# Mutating an antibody Fv against a gammaproteobacterial DNA-binding protein

The target is a DNA-binding protein from Gammaproteobacteria: MQLSSAAVDLPISHSPLLTLAELAKLLSRSPQGLRVSISANTEFGAALRRAKVKMGRRIYFKRTLIYQLIDDSTGR

The starting Fv, numbered sequentially along each chain: VH: EVQLEESGGGLVTPGGSLRLSCAASGYTGETYAMSWVRQTPEKRLEWVAFINSDGSRQSYPDTVKGRFTISRDDAKNTLYLQMSSLQSEDTAMYYCTRGQNAMFAYWGRGTTLTVSS VL: QAVVTQESALTTSPGETVTLTCRSSTGAVTAGNFANWVQEKPDHLFTGLIGAEGLRAAGVPVRFSGSLIGGKAALTITGAQTEDEAIYFCALNLNGLWVFGGGTKLTVL

Structure prediction before any mutation:
Amino acid sequence: MQLSSAAVDLPISHSPLLTLAELAKLLSRSPQGLRVSISANTEFGAALRRAKVKMGRRIYFKRTLIYQLIDDSTGR
Amino acid sequence: EVQLEESGGGLVTPGGSLRLSCAASGYTGETYAMSWVRQTPEKRLEWVAFINSDGSRQSYPDTVKGRFTISRDDAKNTLYLQMSSLQSEDTAMYYCTRGQNAMFAYWGRGTTLTVSS
Amino acid sequence: QAVVTQESALTTSPGETVTLTCRSSTGAVTAGNFANWVQEKPDHLFTGLIGAEGLRAAGVPVRFSGSLIGGKAALTITGAQTEDEAIYFCALNLNGLWVFGGGTKLTVL
Repeated sequence: MQLSSAAVDLPISHSPLLTLAELAKLLSRSPQGLRVSISANTEFGAALRRAKVKMGRRIYFKRTLIYQLIDDSTGR
Repeated sequence: EVQLEESGGGLVTPGGSLRLSCAASGYTGETYAMSWVRQTPEKRLEWVAFINSDGSRQSYPDTVKGRFTISRDDAKNTLYLQMSSLQSEDTAMYYCTRGQNAMFAYWGRGTTLTVSS
Repeated sequence: QAVVTQESALTTSPGETVTLTCRSSTGAVTAGNFANWVQEKPDHLFTGLIGAEGLRAAGVPVRFSGSLIGGKAALTITGAQTEDEAIYFCALNLNGLWVFGGGTKLTVL
């Protein structure tokens, strides 16, 4: 099977950054609950802060680091 | 190319013990979360063990908790599953999987465990 | 005990679009269930296709897409090929535990 380099005309659905709202949905948290977790002195909070990127007044989260957190979180 | 190779399967009588191994290759420098998944004779897949990337956390479903222990030796790029108190319901093909990008990304070819009198 | 249910078998033809579904006994499937799709080909060759948020694994053709439709996870193959004949398993993370569906045998005639 040979893939065409032109096969990717669809909108990019997996940007490298997640908004707070997108991350909250992905982790099954409310946006406010997620803000609390980000500030918490916990292993989970530290992982979220590691993924956080501030761009001007907005915060985002590196998708690859969130996926790594998901990979590491089975059984939680 | 990432490759996973399971070994150590065989025939065991009920109540017995066995350790499975999974040799990983094709990547260096990074550690990854890993799991054991089994396929029963009825062709159902069942997740049976998880270990996170630094080895600090393991988890198991209730069906095997207390009987199975997952561990890793990153210097040898090897994952283990120590199984004890084996029962006929543990008969299955056992697969090693490596997580990446929030998926069961890489799978080995499996090793067969048969628990029979 | 949570059960994940898939169609047992589907038949399609080359060039057709087919959708496989994955339902949870615990309720609607959401993004937080990290729906995964895995392909099994003979003999016992398992390959991850789709991960959380419909992310395609490297090298997986774009004709495979993952989505959430009507409270189920869905795998859609747009323009099925004969080499897509395989068994497809979904997996859902339900309350911290991975649960696999029973698998769908896809026949491409």

All structures and effects described here are computed predictions, plausible but untested by experiment.

## Design 1: heavy-chain E30->G and N101->H

Heavy-chain E30, in CDR-H1, has no steady target contact, while N101, in CDR-H3, hydrogen-bonds through its backbone to target D71. Here's what the pair does to this binder: it sharply lowers predicted affinity. No reliable pose emerges. Position 101 is the likelier culprit, since it lies in the interface.

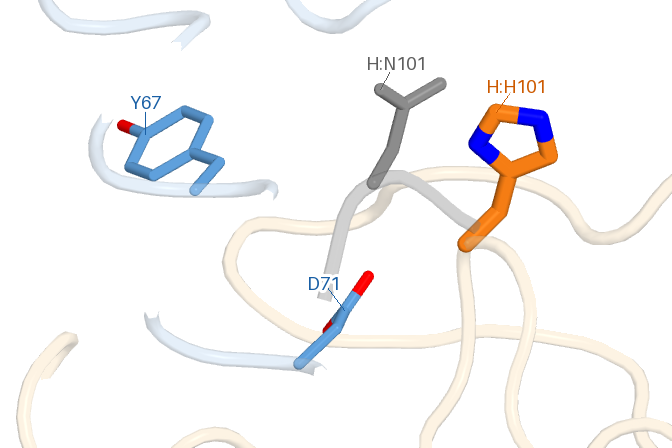
Heavy-chain N101->H beside target Y67 and D71, with the old side chain gray, the new one orange and target residues blue. Dashes in these pictures mark polar contacts in a single prediction; the text goes by what most predictions agree on, which may be fewer bonds.

## Design 2: light-chain F34->L and G54->Y

Light-chain F34, in CDR-L1, rests against target L26 and I70, and light-chain G54, in CDR-L2, grazes target H14. The modelled interface after these mutations is far less stable. With no dependable pose, I can only suggest that leucine covers the hydrophobic patch poorly or that tyrosine crowds its neighbours.

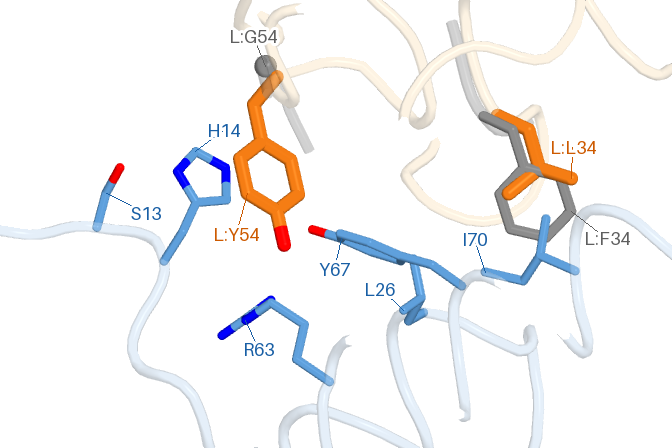
Light-chain F34->L and G54->Y, overlaid on the earlier pose near target H14, L26 and I70.

## Design 3: heavy-chain Q100->R and M103->N

Both CDR-H3 residues only brush target D71. Following their mutation, the complex is predicted to be much less stable. There is no trustworthy pose to explain why, but a positive charge near an aspartate evidently guarantees nothing.

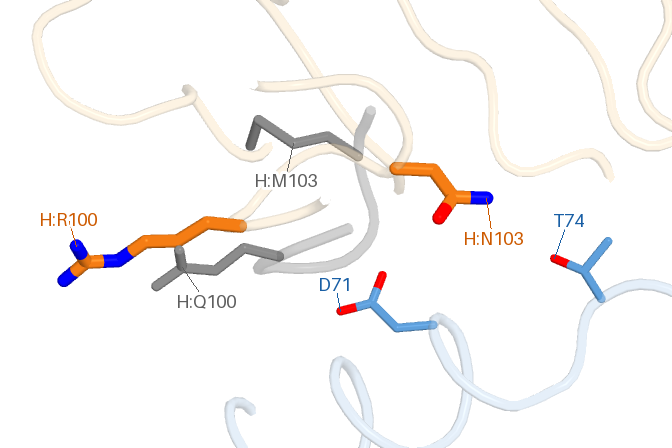
Heavy-chain Q100->R and M103->N, overlaid on the earlier pose near target D71 and T74.

## Design 4: heavy-chain G99->L

Heavy-chain G99, in CDR-H3, hardly reaches target D71. As a result of G99->L, predicted affinity increases, and this design replaces the starting Fv as the current lead. The leucine packs against target D71, probably filling space that glycine leaves empty.

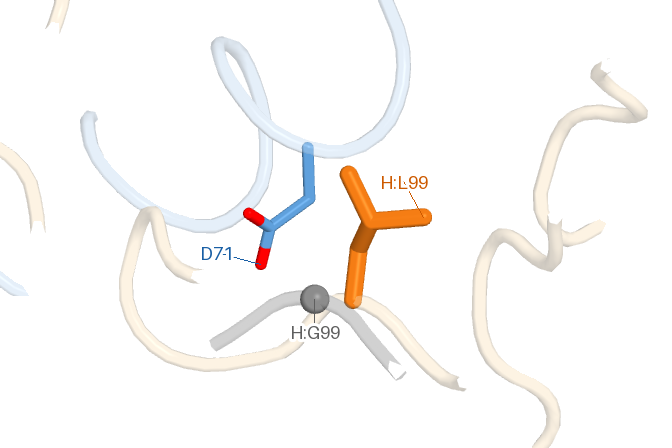
Heavy-chain G99->L beside target D71.

## Design 5: light-chain E53->D and N93->R

Light-chain E53, in CDR-L2, forms a salt bridge with target R63, hydrogen-bonds to Y67, touches L26 and makes a backbone hydrogen bond to H14. Light-chain N93, in CDR-L3, skims target T74. With both mutations in place, the binder is predicted to outbind the current lead, and both carry forward.

Aspartate preserves the glutamate's contacts. Arginine hydrogen-bonds to target S73, T74 and the I70 backbone, and light-chain F34 picks up target L27. I suspect the arginine's reach to the helix end supplies the gain, though neither mutation is tested alone.

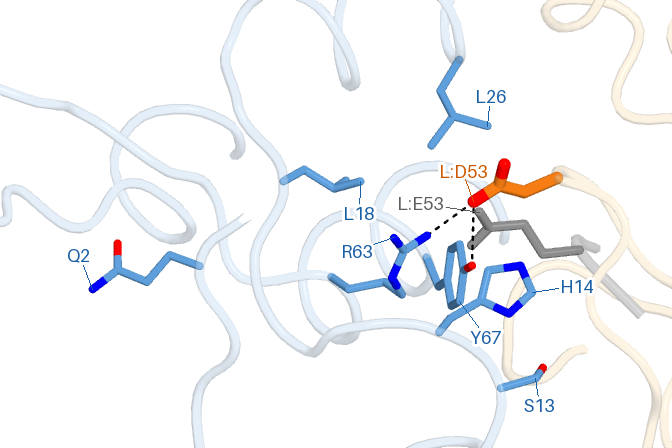
Light-chain E53->D among target H14, L26, R63 and Y67.

## Design 6: heavy-chain R57->Y and light-chain D53->L

Heavy-chain R57, in CDR-H2, hydrogen-bonds to the target backbone at D72 and T74, but lies against the like-charged R76. Light-chain D53 holds target H14, R63 and Y67. Here's what these mutations do: they greatly lower computed affinity.

Tyrosine contacts target R76 and bonds to the G75 backbone, while leucine merely packs against target L26 and Y67. Any relief of charge repulsion seems outweighed by the lost salt bridge and hydrogen bonds.

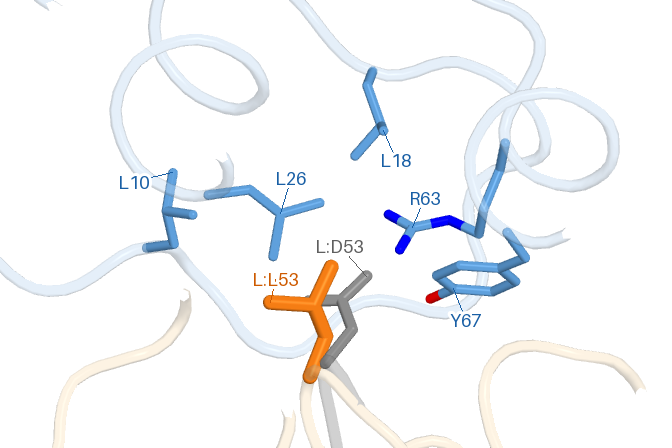
Light-chain D53->L near target L26, R63 and Y67, with the old binder overlaid on the new pose.

## Design 7: light-chain G32->R and R93->L

Light-chain G32, in CDR-L1, makes a backbone hydrogen bond to target S28, and light-chain R93 bonds to target I70, S73 and T74. The predicted interface after this pair is far less stable. The new arginine keeps the bond to target S28, but leucine offers only packing against T74. That points toward position 93, where a hydrocarbon side chain cannot replace the hydrogen bonds.

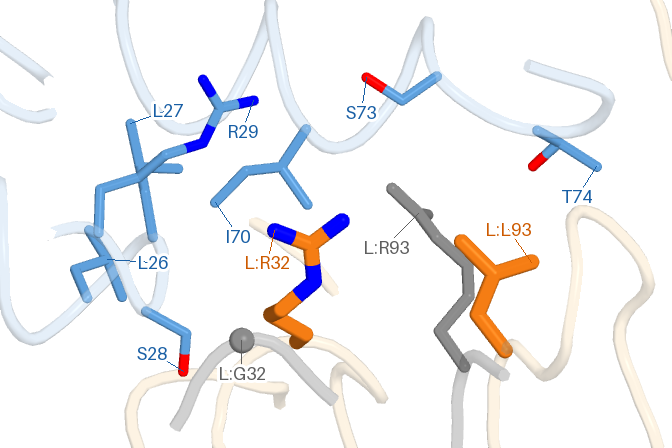
Light-chain G32->R and R93->L with target S28, I70, S73 and T74.

## Design 8: heavy-chain A102->Q

Heavy-chain A102, in CDR-H3, nestles against target Y67 and I70, its backbone bonded to D71. Following A102->Q, the modelled complex is much less stable. Glutamine retains those contacts, but heavy-chain Q100 loses its backbone bond to target D71, and CDR-L1 loses packing against target L26 and L27. The larger side chain probably nudges its neighbours out of place.

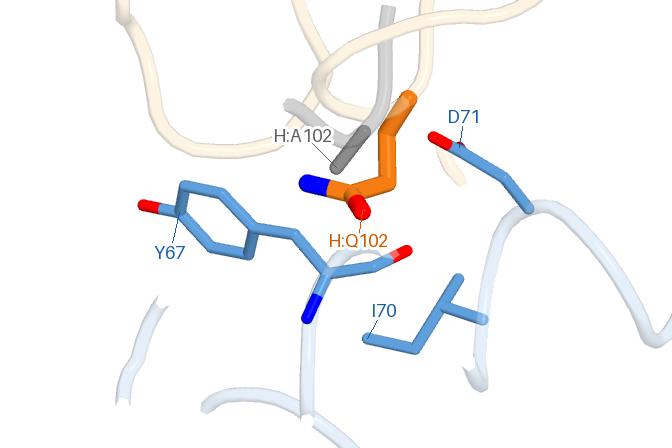
Heavy-chain A102->Q beside target Y67, I70 and D71.

## Design 9: heavy-chain L99->F and light-chain L97->F

Heavy-chain L99 leans on target D71, and light-chain L97, in CDR-L3, grazes target G75. After both mutations, predicted affinity roughly holds, so the current lead stays. The rings pack against those same target residues, while heavy-chain Q100 loses its bond to target D71. There seems to be room for bulk here, but no net reward.

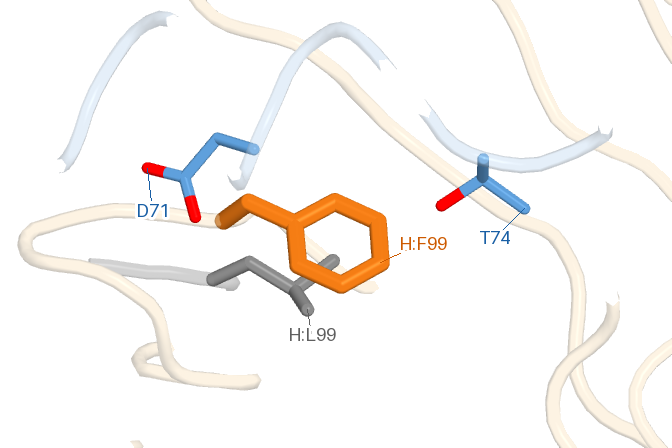
Heavy-chain L99->F near target D71 and T74.

## Design 10: heavy-chain N101->H and light-chain G54->T

Heavy-chain N101 bonds through its backbone to target D71, and light-chain G54 scarcely meets target H14. With these mutations in place, the binder is expected to fall far short of the current lead.

Histidine keeps the backbone bond and reaches target S5 and V8, and threonine hydrogen-bonds to target H14. However, the pose shifts, breaking bonds from heavy-chain Q100 to target D71 and light-chain T30 to target S28. N101->H again falls under suspicion.

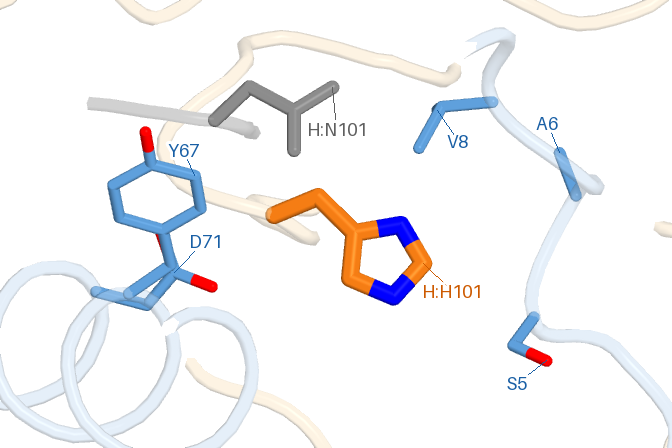
Heavy-chain N101->H with target S5, V8, Y67 and D71.

## Design 11: light-chain T30->A and A31->Y

In CDR-L1, light-chain T30 hydrogen-bonds to target S28, and light-chain A31 touches target L26. Here's what this pair does: it raises predicted affinity, and the design becomes the current lead.

The tyrosine spreads across target D9, I12, K25 and L26, while alanine gives up the hydrogen bond. The broad aromatic contact probably more than repays that loss and some packing lost elsewhere.

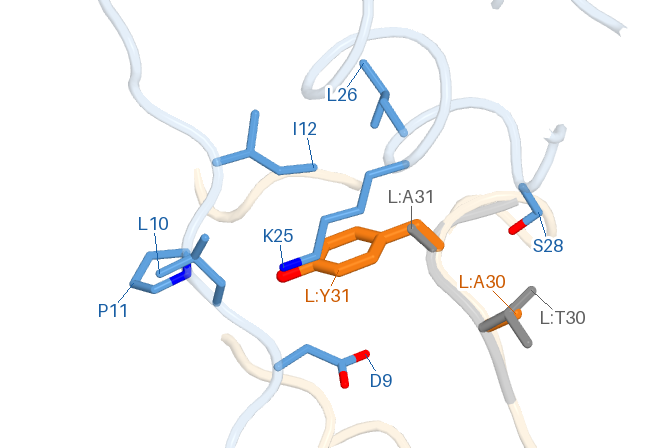
Light-chain T30->A and A31->Y near target D9, I12, K25, L26 and S28, with the old binder overlaid on the new pose.

## Design 12: heavy-chain A33->K

Heavy-chain A33, in CDR-H1, sits against target D71. The computed interface after A33->K is far less stable, and no convincing pose remains. Lysine looks attractive beside target D71 and D72, but is probably too large for this spot.

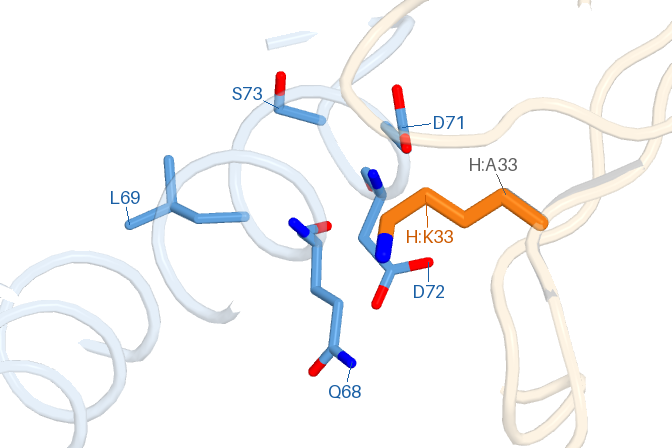
Heavy-chain A33->K, overlaid on the earlier pose near target Q68, D71 and D72.

## Design 13: light-chain L94->H

Light-chain L94, in CDR-L3, makes no lasting target contact. Following L94->H, the predicted complex is about equally stable, and the current lead stands. Histidine does not engage the target either, which likely explains the indifference.

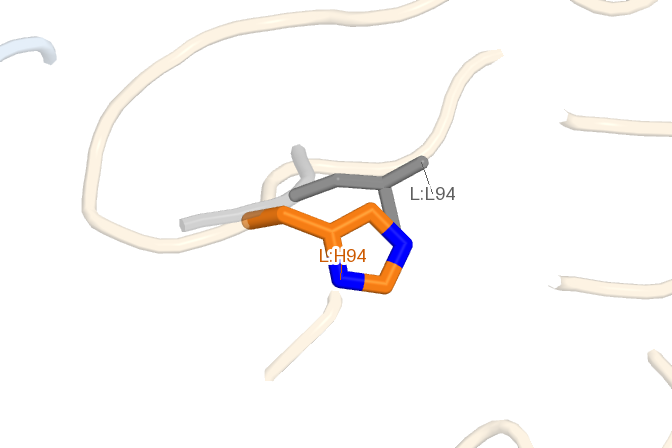
Light-chain L94->H, with no target residue close enough to draw.

## Design 14: heavy-chain A33->S and Q100->E

Both residues meet target D71, the alanine by packing and the glutamine through its backbone. With these mutations, computed affinity roughly holds, and neither is kept. Serine adds hydrogen bonds to target D72 and the D71 backbone, perhaps only replacing bonds to water. Glutamate keeps the backbone bond, which may be why its charge is tolerated.

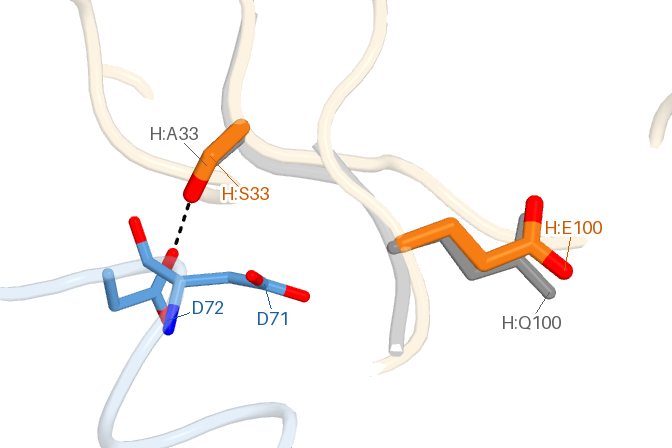
Heavy-chain A33->S and Q100->E beside target D71 and D72.

## Design 15: heavy-chain L99->N and light-chain D53->I

Heavy-chain L99 contacts target D71, and light-chain D53 ties together target H14, R63 and Y67. With both replaced, the binder is predicted to underperform the current lead by a wide margin. Asparagine still packs against target D71, whereas isoleucine has no steady target contact. Losing the polar network at position 53 is the likelier cause.

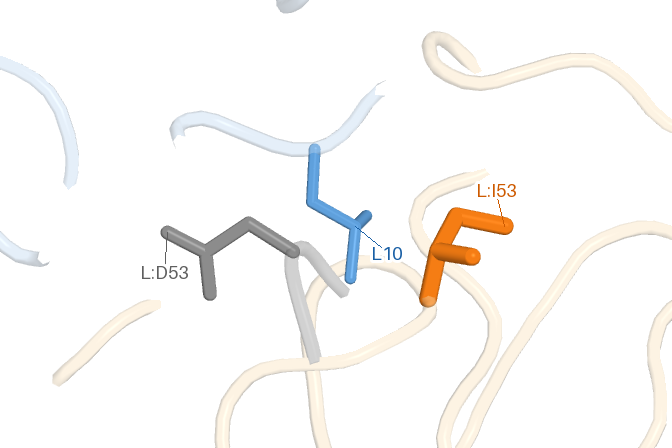
Light-chain D53->I near target L10, with the old binder overlaid on the new pose.

## Design 16: light-chain A30->Y and D53->N

Light-chain A30 just brushes target S28, while light-chain D53 bonds to target H14, R63 and Y67. Here's what these mutations do: they cut predicted affinity steeply.

Tyrosine remains peripheral. Asparagine keeps the backbone bond to target H14 and finds the I12 backbone, but lets go of R63 and Y67. Since it is nearly the same size as aspartate, charge is probably what matters here.

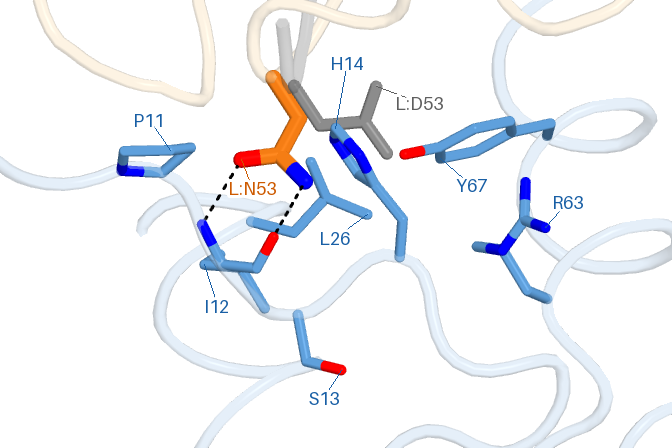
Light-chain D53->N among target I12, H14, R63 and Y67.

## Design 17: heavy-chain A33->Y and light-chain G96->P

Heavy-chain A33 abuts target D71, and light-chain G96, in CDR-L3, shares a backbone-to-backbone hydrogen bond with target G75. The modelled interface after this pair is much less stable.

Proline retains that bond, and tyrosine contacts target D71, D72 and the Q68 backbone. But the pose moves, and heavy-chain N52 and S53 lose their hold on target D72. Bulk at position 33 is again a plausible cause, although proline may contribute.

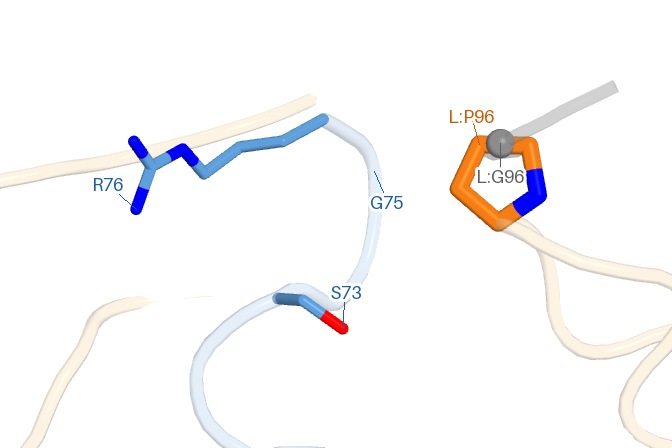
Light-chain G96->P beside target S73, G75 and R76.

## Design 18: heavy-chain E30->G and light-chain F34->Y

Heavy-chain E30 has no steady partner on the target, and light-chain F34 covers target L27 and I70. Following these mutations, the modelled complex is about as stable as before, and the current lead is retained. Glycine stays out of contact, and tyrosine packs as phenylalanine does. The tolerance of E30->G here strengthens the case against heavy-chain N101->H in design 1.

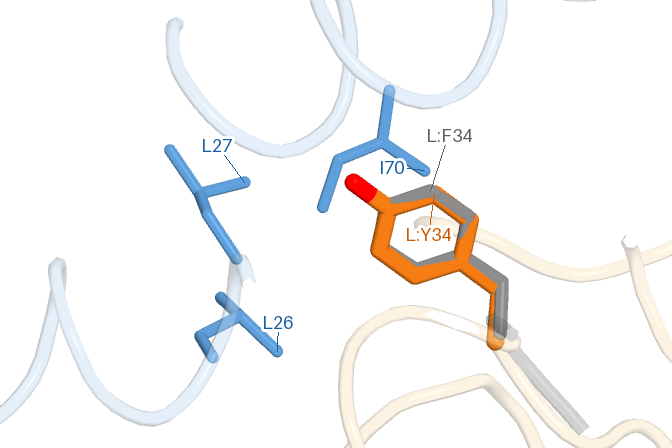
Light-chain F34->Y with target L26, L27 and I70.

## What this target wants from a binder

Design 11 is the best overall, and is predicted to bind far better than the starting Fv, with a confidently modelled interface. It carries heavy-chain G99->L and light-chain T30->A, A31->Y, E53->D and N93->R.

Its sequence: VH: EVQLEESGGGLVTPGGSLRLSCAASGYTGETYAMSWVRQTPEKRLEWVAFINSDGSRQSYPDTVKGRFTISRDDAKNTLYLQMSSLQSEDTAMYYCTRLQNAMFAYWGRGTTLTVSS VL: QAVVTQESALTTSPGETVTLTCRSSTGAVAYGNFANWVQEKPDHLFTGLIGADGLRAAGVPVRFSGSLIGGKAALTITGAQTEDEAIYFCALRLNGLWVFGGGTKLTVL

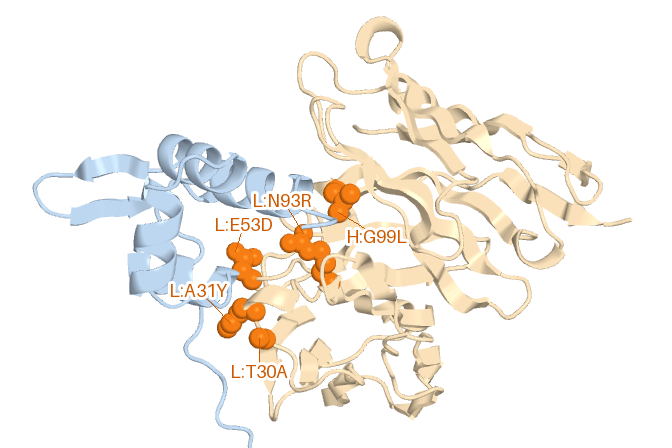
The final complex, with the target pale blue, the binder pale orange and side chains that differ from the start as orange spheres.

The predictions favor a close fit around the target helix ending at D71 and D72. The backbone of heavy-chain residues 100 to 102 holds target D71, while heavy-chain F50, N52 and S53 meet target D72. This arrangement appears to suit small side chains at heavy-chain 33 (alanine or serine) and 102 (alanine), and a substantial hydrophobic one at 99.

On the light chain, they favor an acid at 53, facing target R63 and Y67, and a long hydrogen-bond donor, arginine, at 93, facing target I70 and S73. Aromatic rings at light-chain 31 and 34 cover the hydrophobic surface around target I12, L26, L27 and I70. Light-chain G96 and W98 secure target G75 and T74.

The clearest things to avoid are lysine at heavy-chain 33 and glutamine at heavy-chain 102, each predicted to be very costly alone. Paired mutations also argue against neutralizing light-chain 53, putting leucine at light-chain 93 or putting histidine at heavy-chain 101. Overall, the predictions favor added contacts that leave the existing pose and its central polar bonds intact.